Target, a bacterial polymerase nucleotidyl transferase domain-containing protein: MALSAHDTHLLRKYFAGKPVKRAYLFGSYARNTAVKGTSDIDILLELDYSKPIGMRFFSFQRELEDLLHNKVDVVTSDGISKYVLPYIEKDKILIYVATA

Starting design, a 91-residue minibinder: SMEEYIRRFFKKLARMLPPEKLDIVKFMKNLFLQDYREGPEALREGAKELVKAVKRYLDLDPSVLDDFREFFSTVLPGDEERVERLIEELQ

The predicted pose of the binder on its target:
């Protein structure tokens, strides 16, 4: 199954005003192979390092889990291994871009 | 300096953890240092988030609670009530 339009809207609304340049869906929800209630929602973030980020970054995963009522896995483009990144790049779907 | 003290604390934590946790501990360190540089209010909130992240991502032996108490007492001087709340949450 794919991510719903409602959840996609919630994600876009959530990231507005955060130090995030872009957010991508990847994994089973991006491939339309997700199983509701079982599959994690996998999100790749490109952080905006021109702004302070701080430990608040770790709250994103918890807040998104509460918002979407699903397990959420959040990773960053600069923290992911060079051996894993190509598989994510192949699947990823852009879901949020920060406005200027 | 306080920044050197903070770096040494996270280095101490890293030595207690398996290799697969070292990247996330380094990431926690860098983000906590950003909070310190932002000022006391950001640092108070950063300490609260650090406790939650440690519980979620690290599997530390309860013996480290004294190390965390000393650390928070050092970076949040004169705020003993907050330090106790942080340690209670970490437990």
């Amino acid at each position: 199954m794919a991510l719903s339009a409602h959840d996609t809207h919630l994600l876009r609304k959530y990231f507005a005003g955060k130090p995030v340049k872009r957010a991508y869906l990847f994994g089973s929800y991006a491939r339309n192979t997700a199983v509701k209630g079982t599959s994690d929602i996998d999100i790749l973030l490109e952080l905006d390092y021109s702004k302070p980020i701080g430990m608040r970054f770790f709250s994103f995963q918890r807040e998104l889990e509460d918002l979407l009522h699903n397990k959420v896995d959040v990773v960053t483009s600069d923290g992911i291994s060079k051996y894993v990144l190509p598989y994510i790049e192949k699947d990823k779907i852009l879901i949020y871009v920060a406005t200027a | 300096s306080m920044e050197e003290y903070i770096r040494r604390f996270f280095k101490k934590l890293a030595r207690m953890l398996p290799p697969e946790k070292l990247d996330i501990v380094k990431f926690m360190k860098n983000l906590f240092l950003q909070d310190y540089r932002e000022g006391p209010e950001a640092l108070r909130e950063g300490a609260k988030e650090l406790v939650k992240a440690v519980k979620r991502y690290l599997d530390l032996d309860p013996s480290v609670l004294d190390d965390f108490r000393e650390f928070f007492s050092t970076v949040l001087p004169g705020d003993e009530e907050r330090v106790e709340r942080l340690i209670e949450e970490l437990q």

The site centers on the target's hydrophobic Met55, Phe57 and Phe58, flanked by its Pro52 to Gly54 loop and its polar Gln61, Arg62 and Glu65. The binder's second helix lays Ile24, Phe27, Met28, Leu31 and Phe32 across the hydrophobic patch, while its third helix covers more of the patch and reaches the polar edge. All structures and binding outcomes here are computed predictions, with no experimental measurement behind them.

Each step applies swaps to the template, the best design so far. Residues belong to the binder unless marked as the target's.

Step 1 swaps Ile24 to Leu, Gln34 to Glu and Lys48 to Arg, and is predicted to improve binding. Leu24 rests on target Phe58 as isoleucine did, and Glu34 keeps the hydrogen bonds to the backbone of target Ile53 and Gly54. Position 48 has no lasting contact either way. A carboxylate may accept those bonds better than an amide, but the unchanged contacts leave the gain unexplained. All three swaps enter the template.

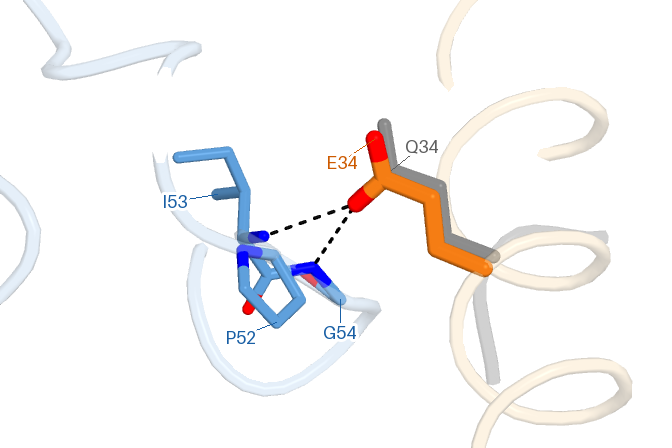
Gln34 to Glu, with the old side chain gray, the new one orange, and target Pro52, Ile53 and Gly54 blue. In every panel, a dashed line is a polar contact in that particular model; only those that persist from model to model count as bonds in the text.

Step 2 swaps Leu31 to His, Leu50 to Trp and Lys52 to Glu. Predicted affinity decreases sharply. In the template, Leu31 sits among target Ile53, Gly54, Met55, Phe57 and Phe58, and Leu50 leans on target Met55. The variant cannot be placed reliably. A polar ring and a bulky indole probably disturb this core, masking any benefit of an acid near target Arg62. The template stays.

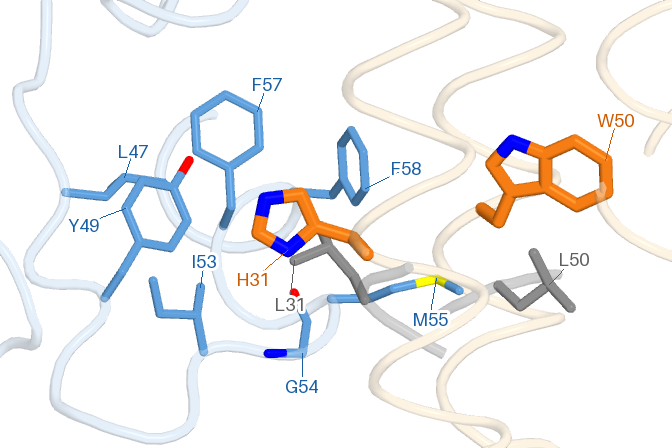
Leu31 to His and Leu50 to Trp, with target Met55, Phe57 and Phe58.

Step 3, Leu31 to Glu, Lys52 to Ile and Tyr57 to Met, ranks far lower and is dropped. No dependable binding mode emerges. Burying a charge at position 31 is a likely cost, and methionine cannot be expected to reproduce the hydrogen bond from Tyr57 to target Gln61.

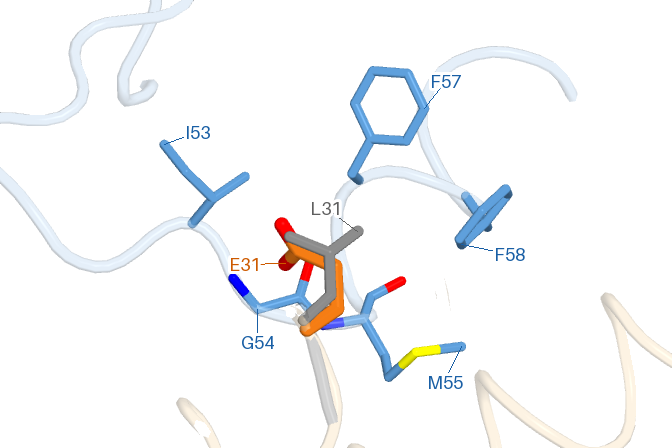
Leu31 to Glu, overlaid on the template pose by target Met55, Phe57 and Phe58.

Step 4 changes Leu31 to Gln, Asp35 to Glu and Glu49 to Ile. The predicted effect is strongly negative, and the template holds. Asp35 ordinarily hydrogen-bonds to the backbone of target Met55, and Glu49 forms a salt bridge with target Arg62. The new pose is uncertain, but lengthening one acid and removing the other could loosen both anchors while glutamine makes the core more polar.

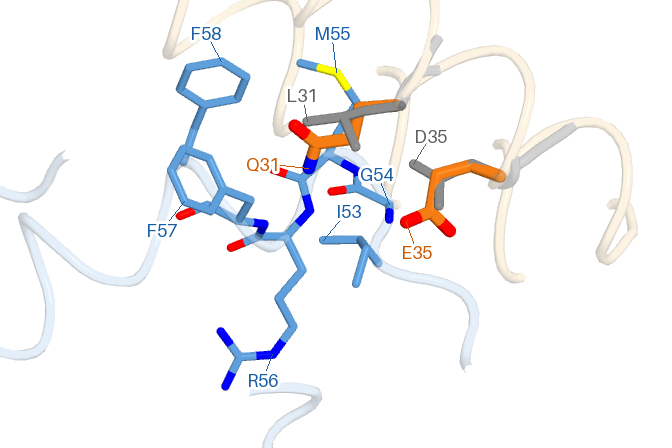
Leu31 to Gln and Asp35 to Glu, overlaid on the template pose by target Gly54 and Met55.

Step 5 takes Phe27 to His, Leu31 to Arg and Glu49 to Leu. The modelled interaction gets much weaker, so none is kept. Phe27 and Leu31 cover target Phe57 and Phe58 in the template, and polar replacements presumably suit those rings poorly. Leucine at 49 also has no charge for the salt bridge. The variant's own contacts are unresolved.

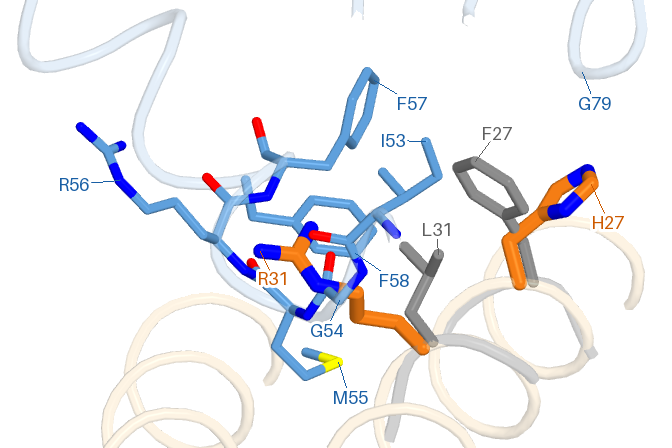
Leu31 to Arg and Phe27 to His, overlaid on the template pose by target Phe57 and Phe58.

Step 6 swaps Pro19 to Glu, Asp23 to Pro and Tyr57 to His. Predicted affinity increases. Early in the second helix, Pro23 meets target Gly79 and Ile80 where aspartate had no stable partner, and Glu19 grazes target Lys82. His57 stays against target Phe58 but loses tyrosine's hydrogen bond to target Gln61. Elsewhere, Phe27 gains target Asp78 and Gly79, and Arg56 gains target Gln61. The wider footprint plausibly explains the result, though no single swap can be credited. All three carry forward.

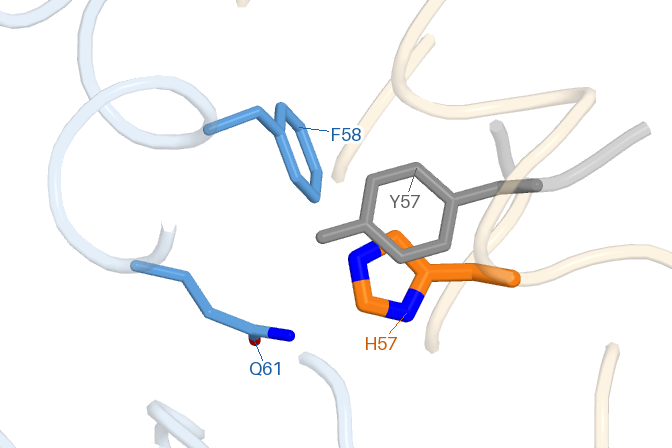
Tyr57 to His, with target Phe58 and Gln61.

Step 7 combines Gly46 to Ser, Leu50 to Tyr and Arg56 to Phe, and is predicted to impair binding severely. These third-helix swaps leave the binder's placement in doubt. Gly46 and Leu50 lie beside target Met55, where larger side chains may not fit, and phenylalanine cannot replace the salt bridge from Arg56 to target Glu65. The template is unchanged.

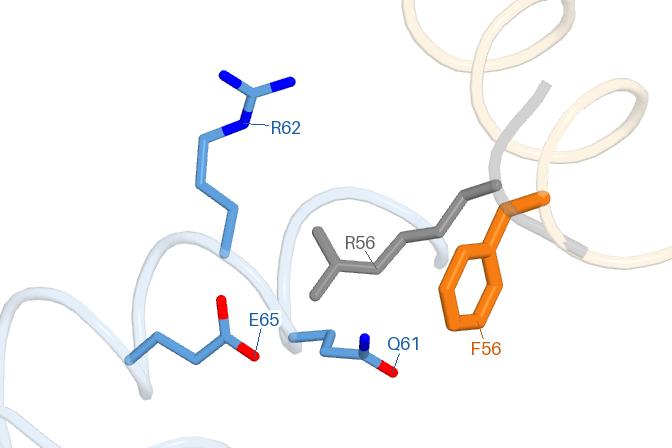
Arg56 to Phe, with target Gln61, Arg62 and Glu65.

Step 8 changes Leu31 to Ser, Glu34 to Asn and Leu50 to Gln. The variant ranks far lower and is set aside, with no trustworthy pose. Two leucines around target Met55 become polar, which probably strips its hydrophobic cover. Asparagine may also be too short to reach the target backbone that Glu34 holds.

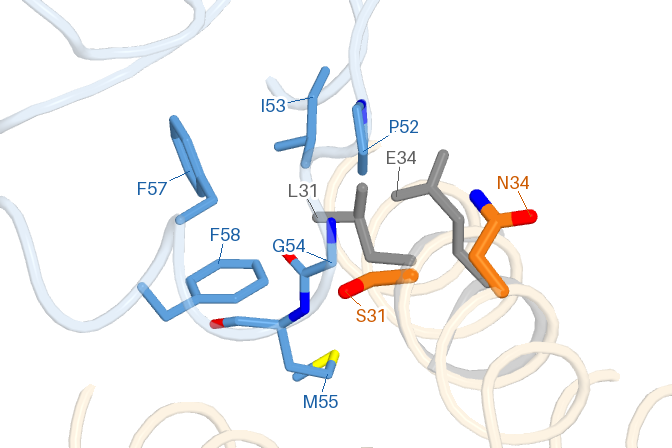
Leu31 to Ser and Glu34 to Asn, overlaid on the template pose by target Ile53, Gly54 and Met55.

Step 9 swaps Glu19 to Asp, Glu20 to Arg and Glu34 to Ile, and the predicted effect is negative. Ile34 still touches target Gly54, but its hydrocarbon side chain cannot make glutamate's hydrogen bonds to the loop. Positions 19 and 20 lose their faint contacts with target Lys82 and Ser81, and Pro23 slips off target Gly79. The binder seems to loosen at both ends of this helix. The template stays.

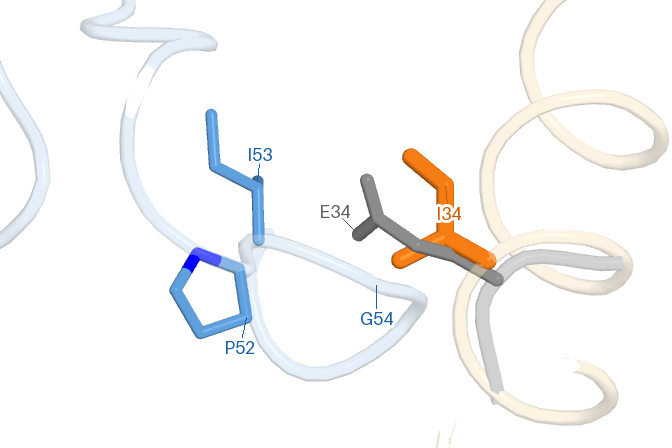
Glu34 to Ile, with target Pro52, Ile53 and Gly54.

Step 10 takes Met28 to Gln, Glu34 to Asp and Glu49 to Gln. Predicted affinity decreases steeply, and the swaps are discarded. With no clear pose, the reasons are inferred from the template: Gln28 puts an amide against target Phe58, Asp34 has less reach toward the target loop, and Gln49 offers target Arg62 no charge. Similar shape appears to be insufficient.

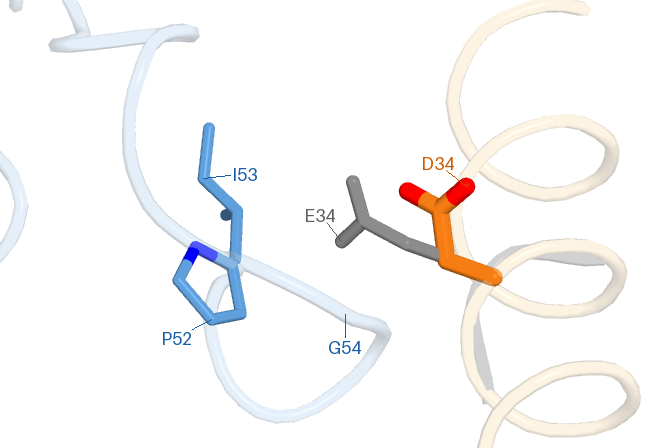
Glu34 to Asp, overlaid on the template pose by target Pro52, Ile53 and Gly54.

Step 11 changes Phe27 to Met, Glu38 to Arg and Leu65 to Asp. The modelled interaction gets stronger. Met27 keeps target Phe57 and Thr76 but gives up the ring's contacts with target Leu47, Phe58, Asp78 and Gly79. Arg38 now brushes the target's Pro52 to Gly54 loop, and Glu34 settles against target Pro52 and Ile53. Leu31 and His57 both leave target Phe58, while position 65, in the fourth helix, stays clear of the interface. Flexible methionine may let the helix sit closer to the loop, but the contacts do not settle the cause. The template takes all three swaps.

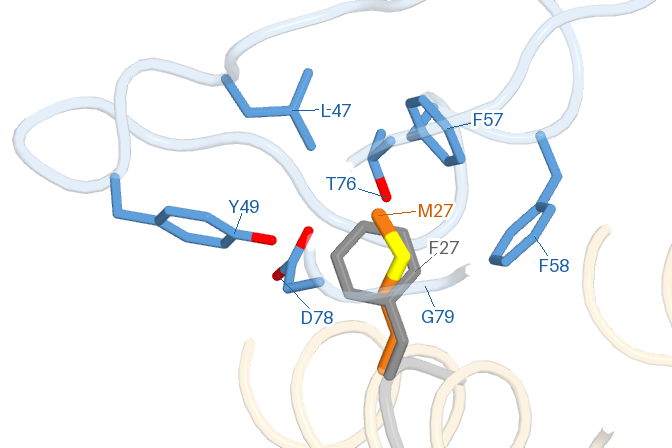
Phe27 to Met, with target Leu47, Phe57, Phe58 and Thr76.

Step 12, Glu19 to Ser, Leu31 to Asp and Arg38 to Glu, is predicted to impair binding heavily and is dropped. The complex is poorly defined. Glu19 and Arg38 only skim the target, so suspicion falls mainly on Asp31, which would bury a charge beside target Met55 and Phe57.

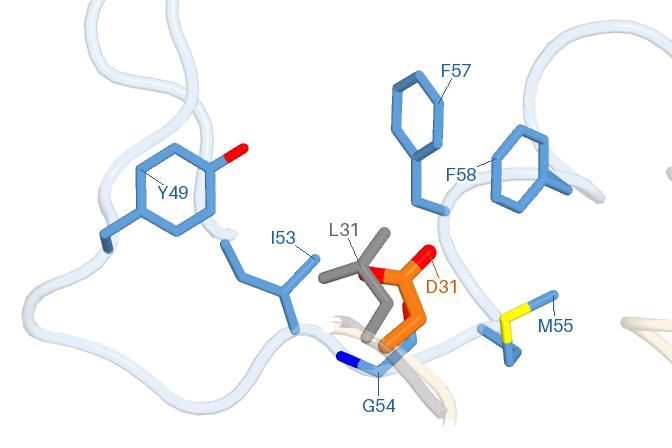
Leu31 to Asp, overlaid on the template pose by target Ile53, Met55 and Phe57.

Step 13 swaps Glu34 to Pro, Glu49 to Lys and Lys52 to Pro. It ranks far below the template, which stands. No convincing pose is found. Prolines within both contact helices could distort them, and Pro34 has no side-chain acceptor for the target loop. Lys49 would also face target Arg62 with a like charge.

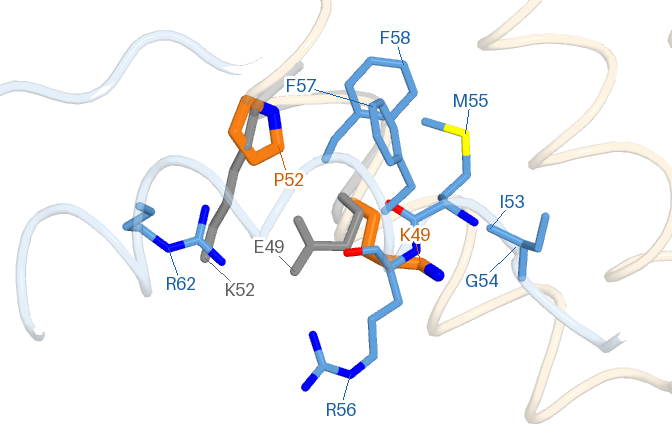
Glu49 to Lys and Lys52 to Pro, overlaid on the template pose by target Met55 and Arg62.

Step 14 combines Leu31 to Gln, Glu34 to Phe and Arg56 to Asp. The predicted effect is again strongly negative, and nothing carries forward. Placement is unreliable, but each swap threatens a different anchor: hydrophobic packing at 31, hydrogen bonds to the target backbone at 34, and the pairing with target Glu65, which Asp56 would repel.

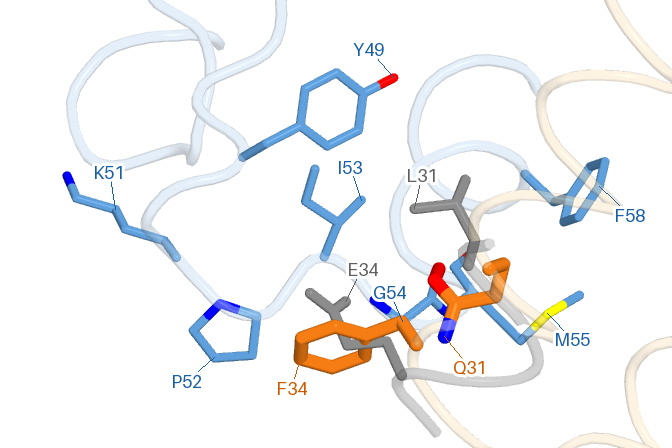
Leu31 to Gln and Glu34 to Phe, with target Pro52, Ile53, Gly54 and Met55.

Step 15 takes Glu19 to Leu, Pro23 to Glu and Glu49 to Arg. The modelled interaction gets far weaker, leaving the template in place. The variant has no settled orientation. Arg49 likely turns attraction to target Arg62 into repulsion, and glutamate may fit target Gly79 and Ile80 less well than proline's compact ring.

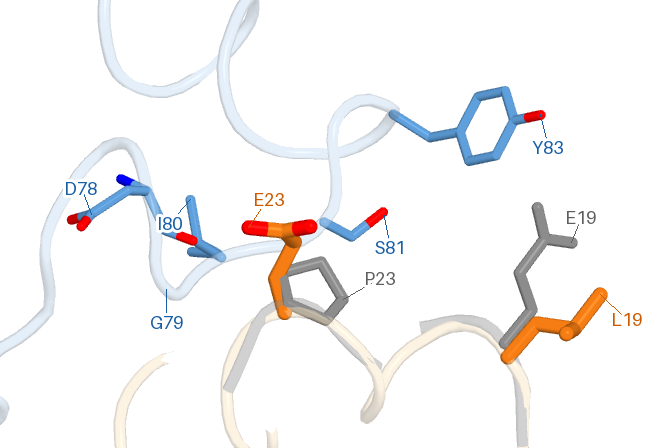
Pro23 to Glu and Glu19 to Leu, overlaid on the template pose by target Gly79, Ile80 and Tyr83.

Step 16 swaps Pro23 to Lys, Arg38 to Glu and Glu49 to Asp. Predicted affinity decreases greatly. Asp49 still lies on target Met55 but loses the salt bridge to target Arg62, suggesting that length matters as well as charge. Lys23 contacts target Asp78 and Gly79 and leaves target Ile80. Glu38 falls away from the target loop, and Glu34 no longer packs against target Pro52 and Ile53. Any of these losses could contribute. The template stays.

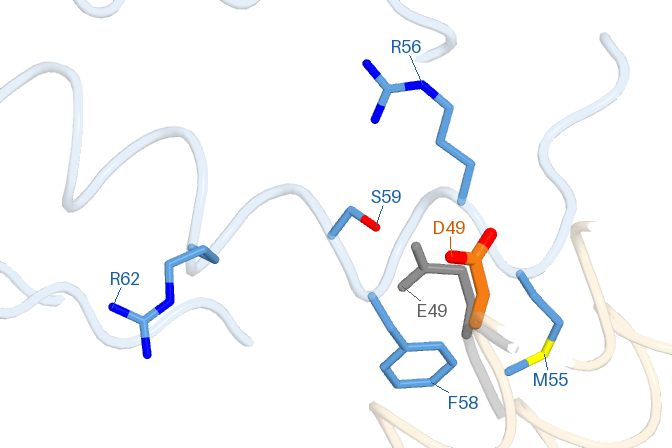
Glu49 to Asp, with target Met55 and Arg62.

Step 17 changes Met28 to Gln, Leu31 to Glu and Arg56 to Phe, and ranks far lower. Each swap has appeared in an earlier rejected variant, and together they yield no reliable complex. Polar groups facing target Met55, Phe57 and Phe58, along with the missing partner for target Glu65, are plausible causes. None is kept.

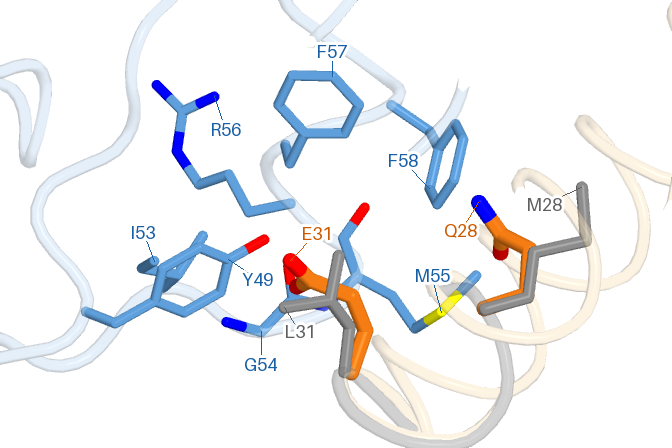
Leu31 to Glu and Met28 to Gln, overlaid on the template pose by target Met55, Phe57 and Phe58.

Step 18 swaps Pro23 to Leu, Phe32 to Met and Arg38 to Val. It is predicted to impair binding severely, so the template holds. All three replacements are hydrophobic, yet the pose becomes uncertain. The shapes of Pro23 against target Gly79 and Ile80, and of Phe32 against target Met55, may matter, but the contacts give no firm explanation.

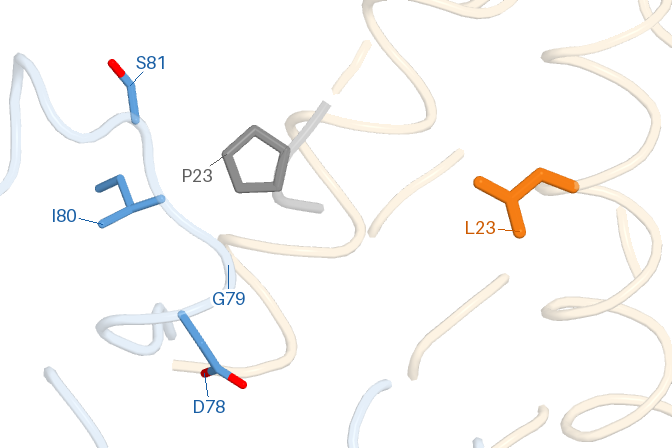
Pro23 to Leu, overlaid on the template pose by target Gly79 and Ile80.

Step 19 takes Glu20 to Thr, Leu31 to Ile and Glu49 to Asn. The predicted effect is large and negative, and the variant, which lacks a well-defined pose, is dropped. Isoleucine keeps position 31 hydrophobic but branches nearer the backbone, which could spoil the fit by target Gly54 and Met55. Asn49 cannot form the salt bridge with target Arg62, so the loss cannot be assigned to isoleucine alone.

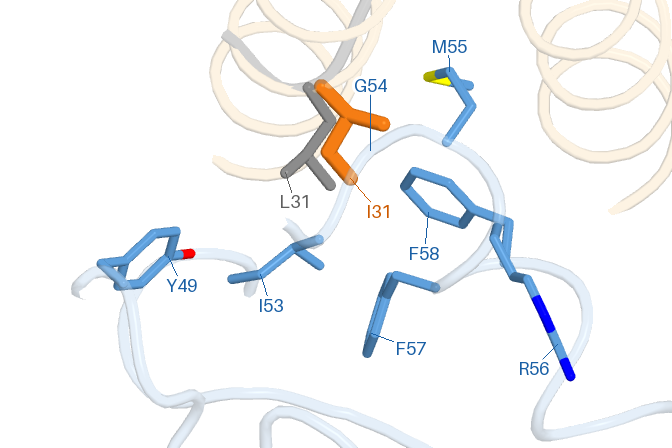
Leu31 to Ile, overlaid on the template pose by target Gly54, Met55 and Phe57.

The best design is the template from step 11, which carries the swaps of steps 1, 6 and 11. It ranks far higher than the start, and its interface is predicted with confidence.

Final design: SMEEYIRRFFKKLARMLPEEKLPLVKMMKNLFLEDYRRGPEALREGARELVKAVKRHLDLDPSVDDDFREFFSTVLPGDEERVERLIEELQ

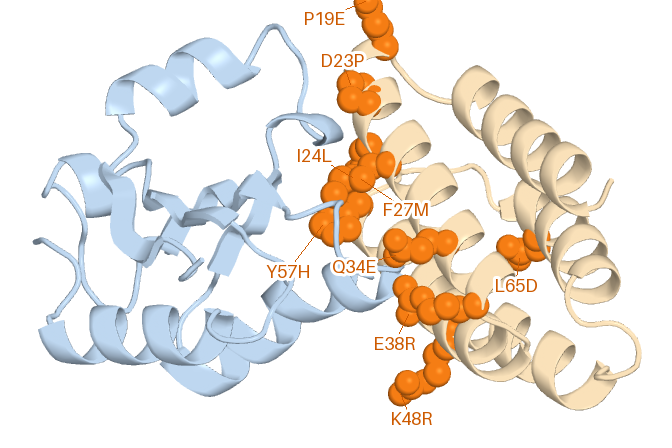
The whole final complex, with the target pale blue, the binder pale orange and side chains that differ from the start as orange spheres.

Against this target, the predictions favor a closely fitted hydrophobic core. Leu31, Phe32 and Leu50 surround target Met55, while Met27 and Leu31 meet target Phe57, and Leu24, Met28 and Ala53 cover target Phe58. A compact Pro23 extends the interface to target Gly79 and Ile80, beside a backbone hydrogen bond between Leu24 and target Gly79.

Around that core, they favor polar side chains with suitable reach and charge: Glu34 and Asp35 to hydrogen-bond the target backbone from Ile53 to Met55, Glu49 to pair with target Arg62, and Arg56 to pair with target Glu65.

The predictions disfavor polar or charged residues in the core, large rings at position 50, prolines in the middle of the contact helices, shorter or nonpolar side chains at 34, and lost or reversed salt-bridge charges. Every variant that replaces Leu31 or Glu49 ranks far lower, even with a close chemical relative. Those swaps always come with others, so their separate weights are inferred, but these are the two residues the predictions most consistently favor keeping.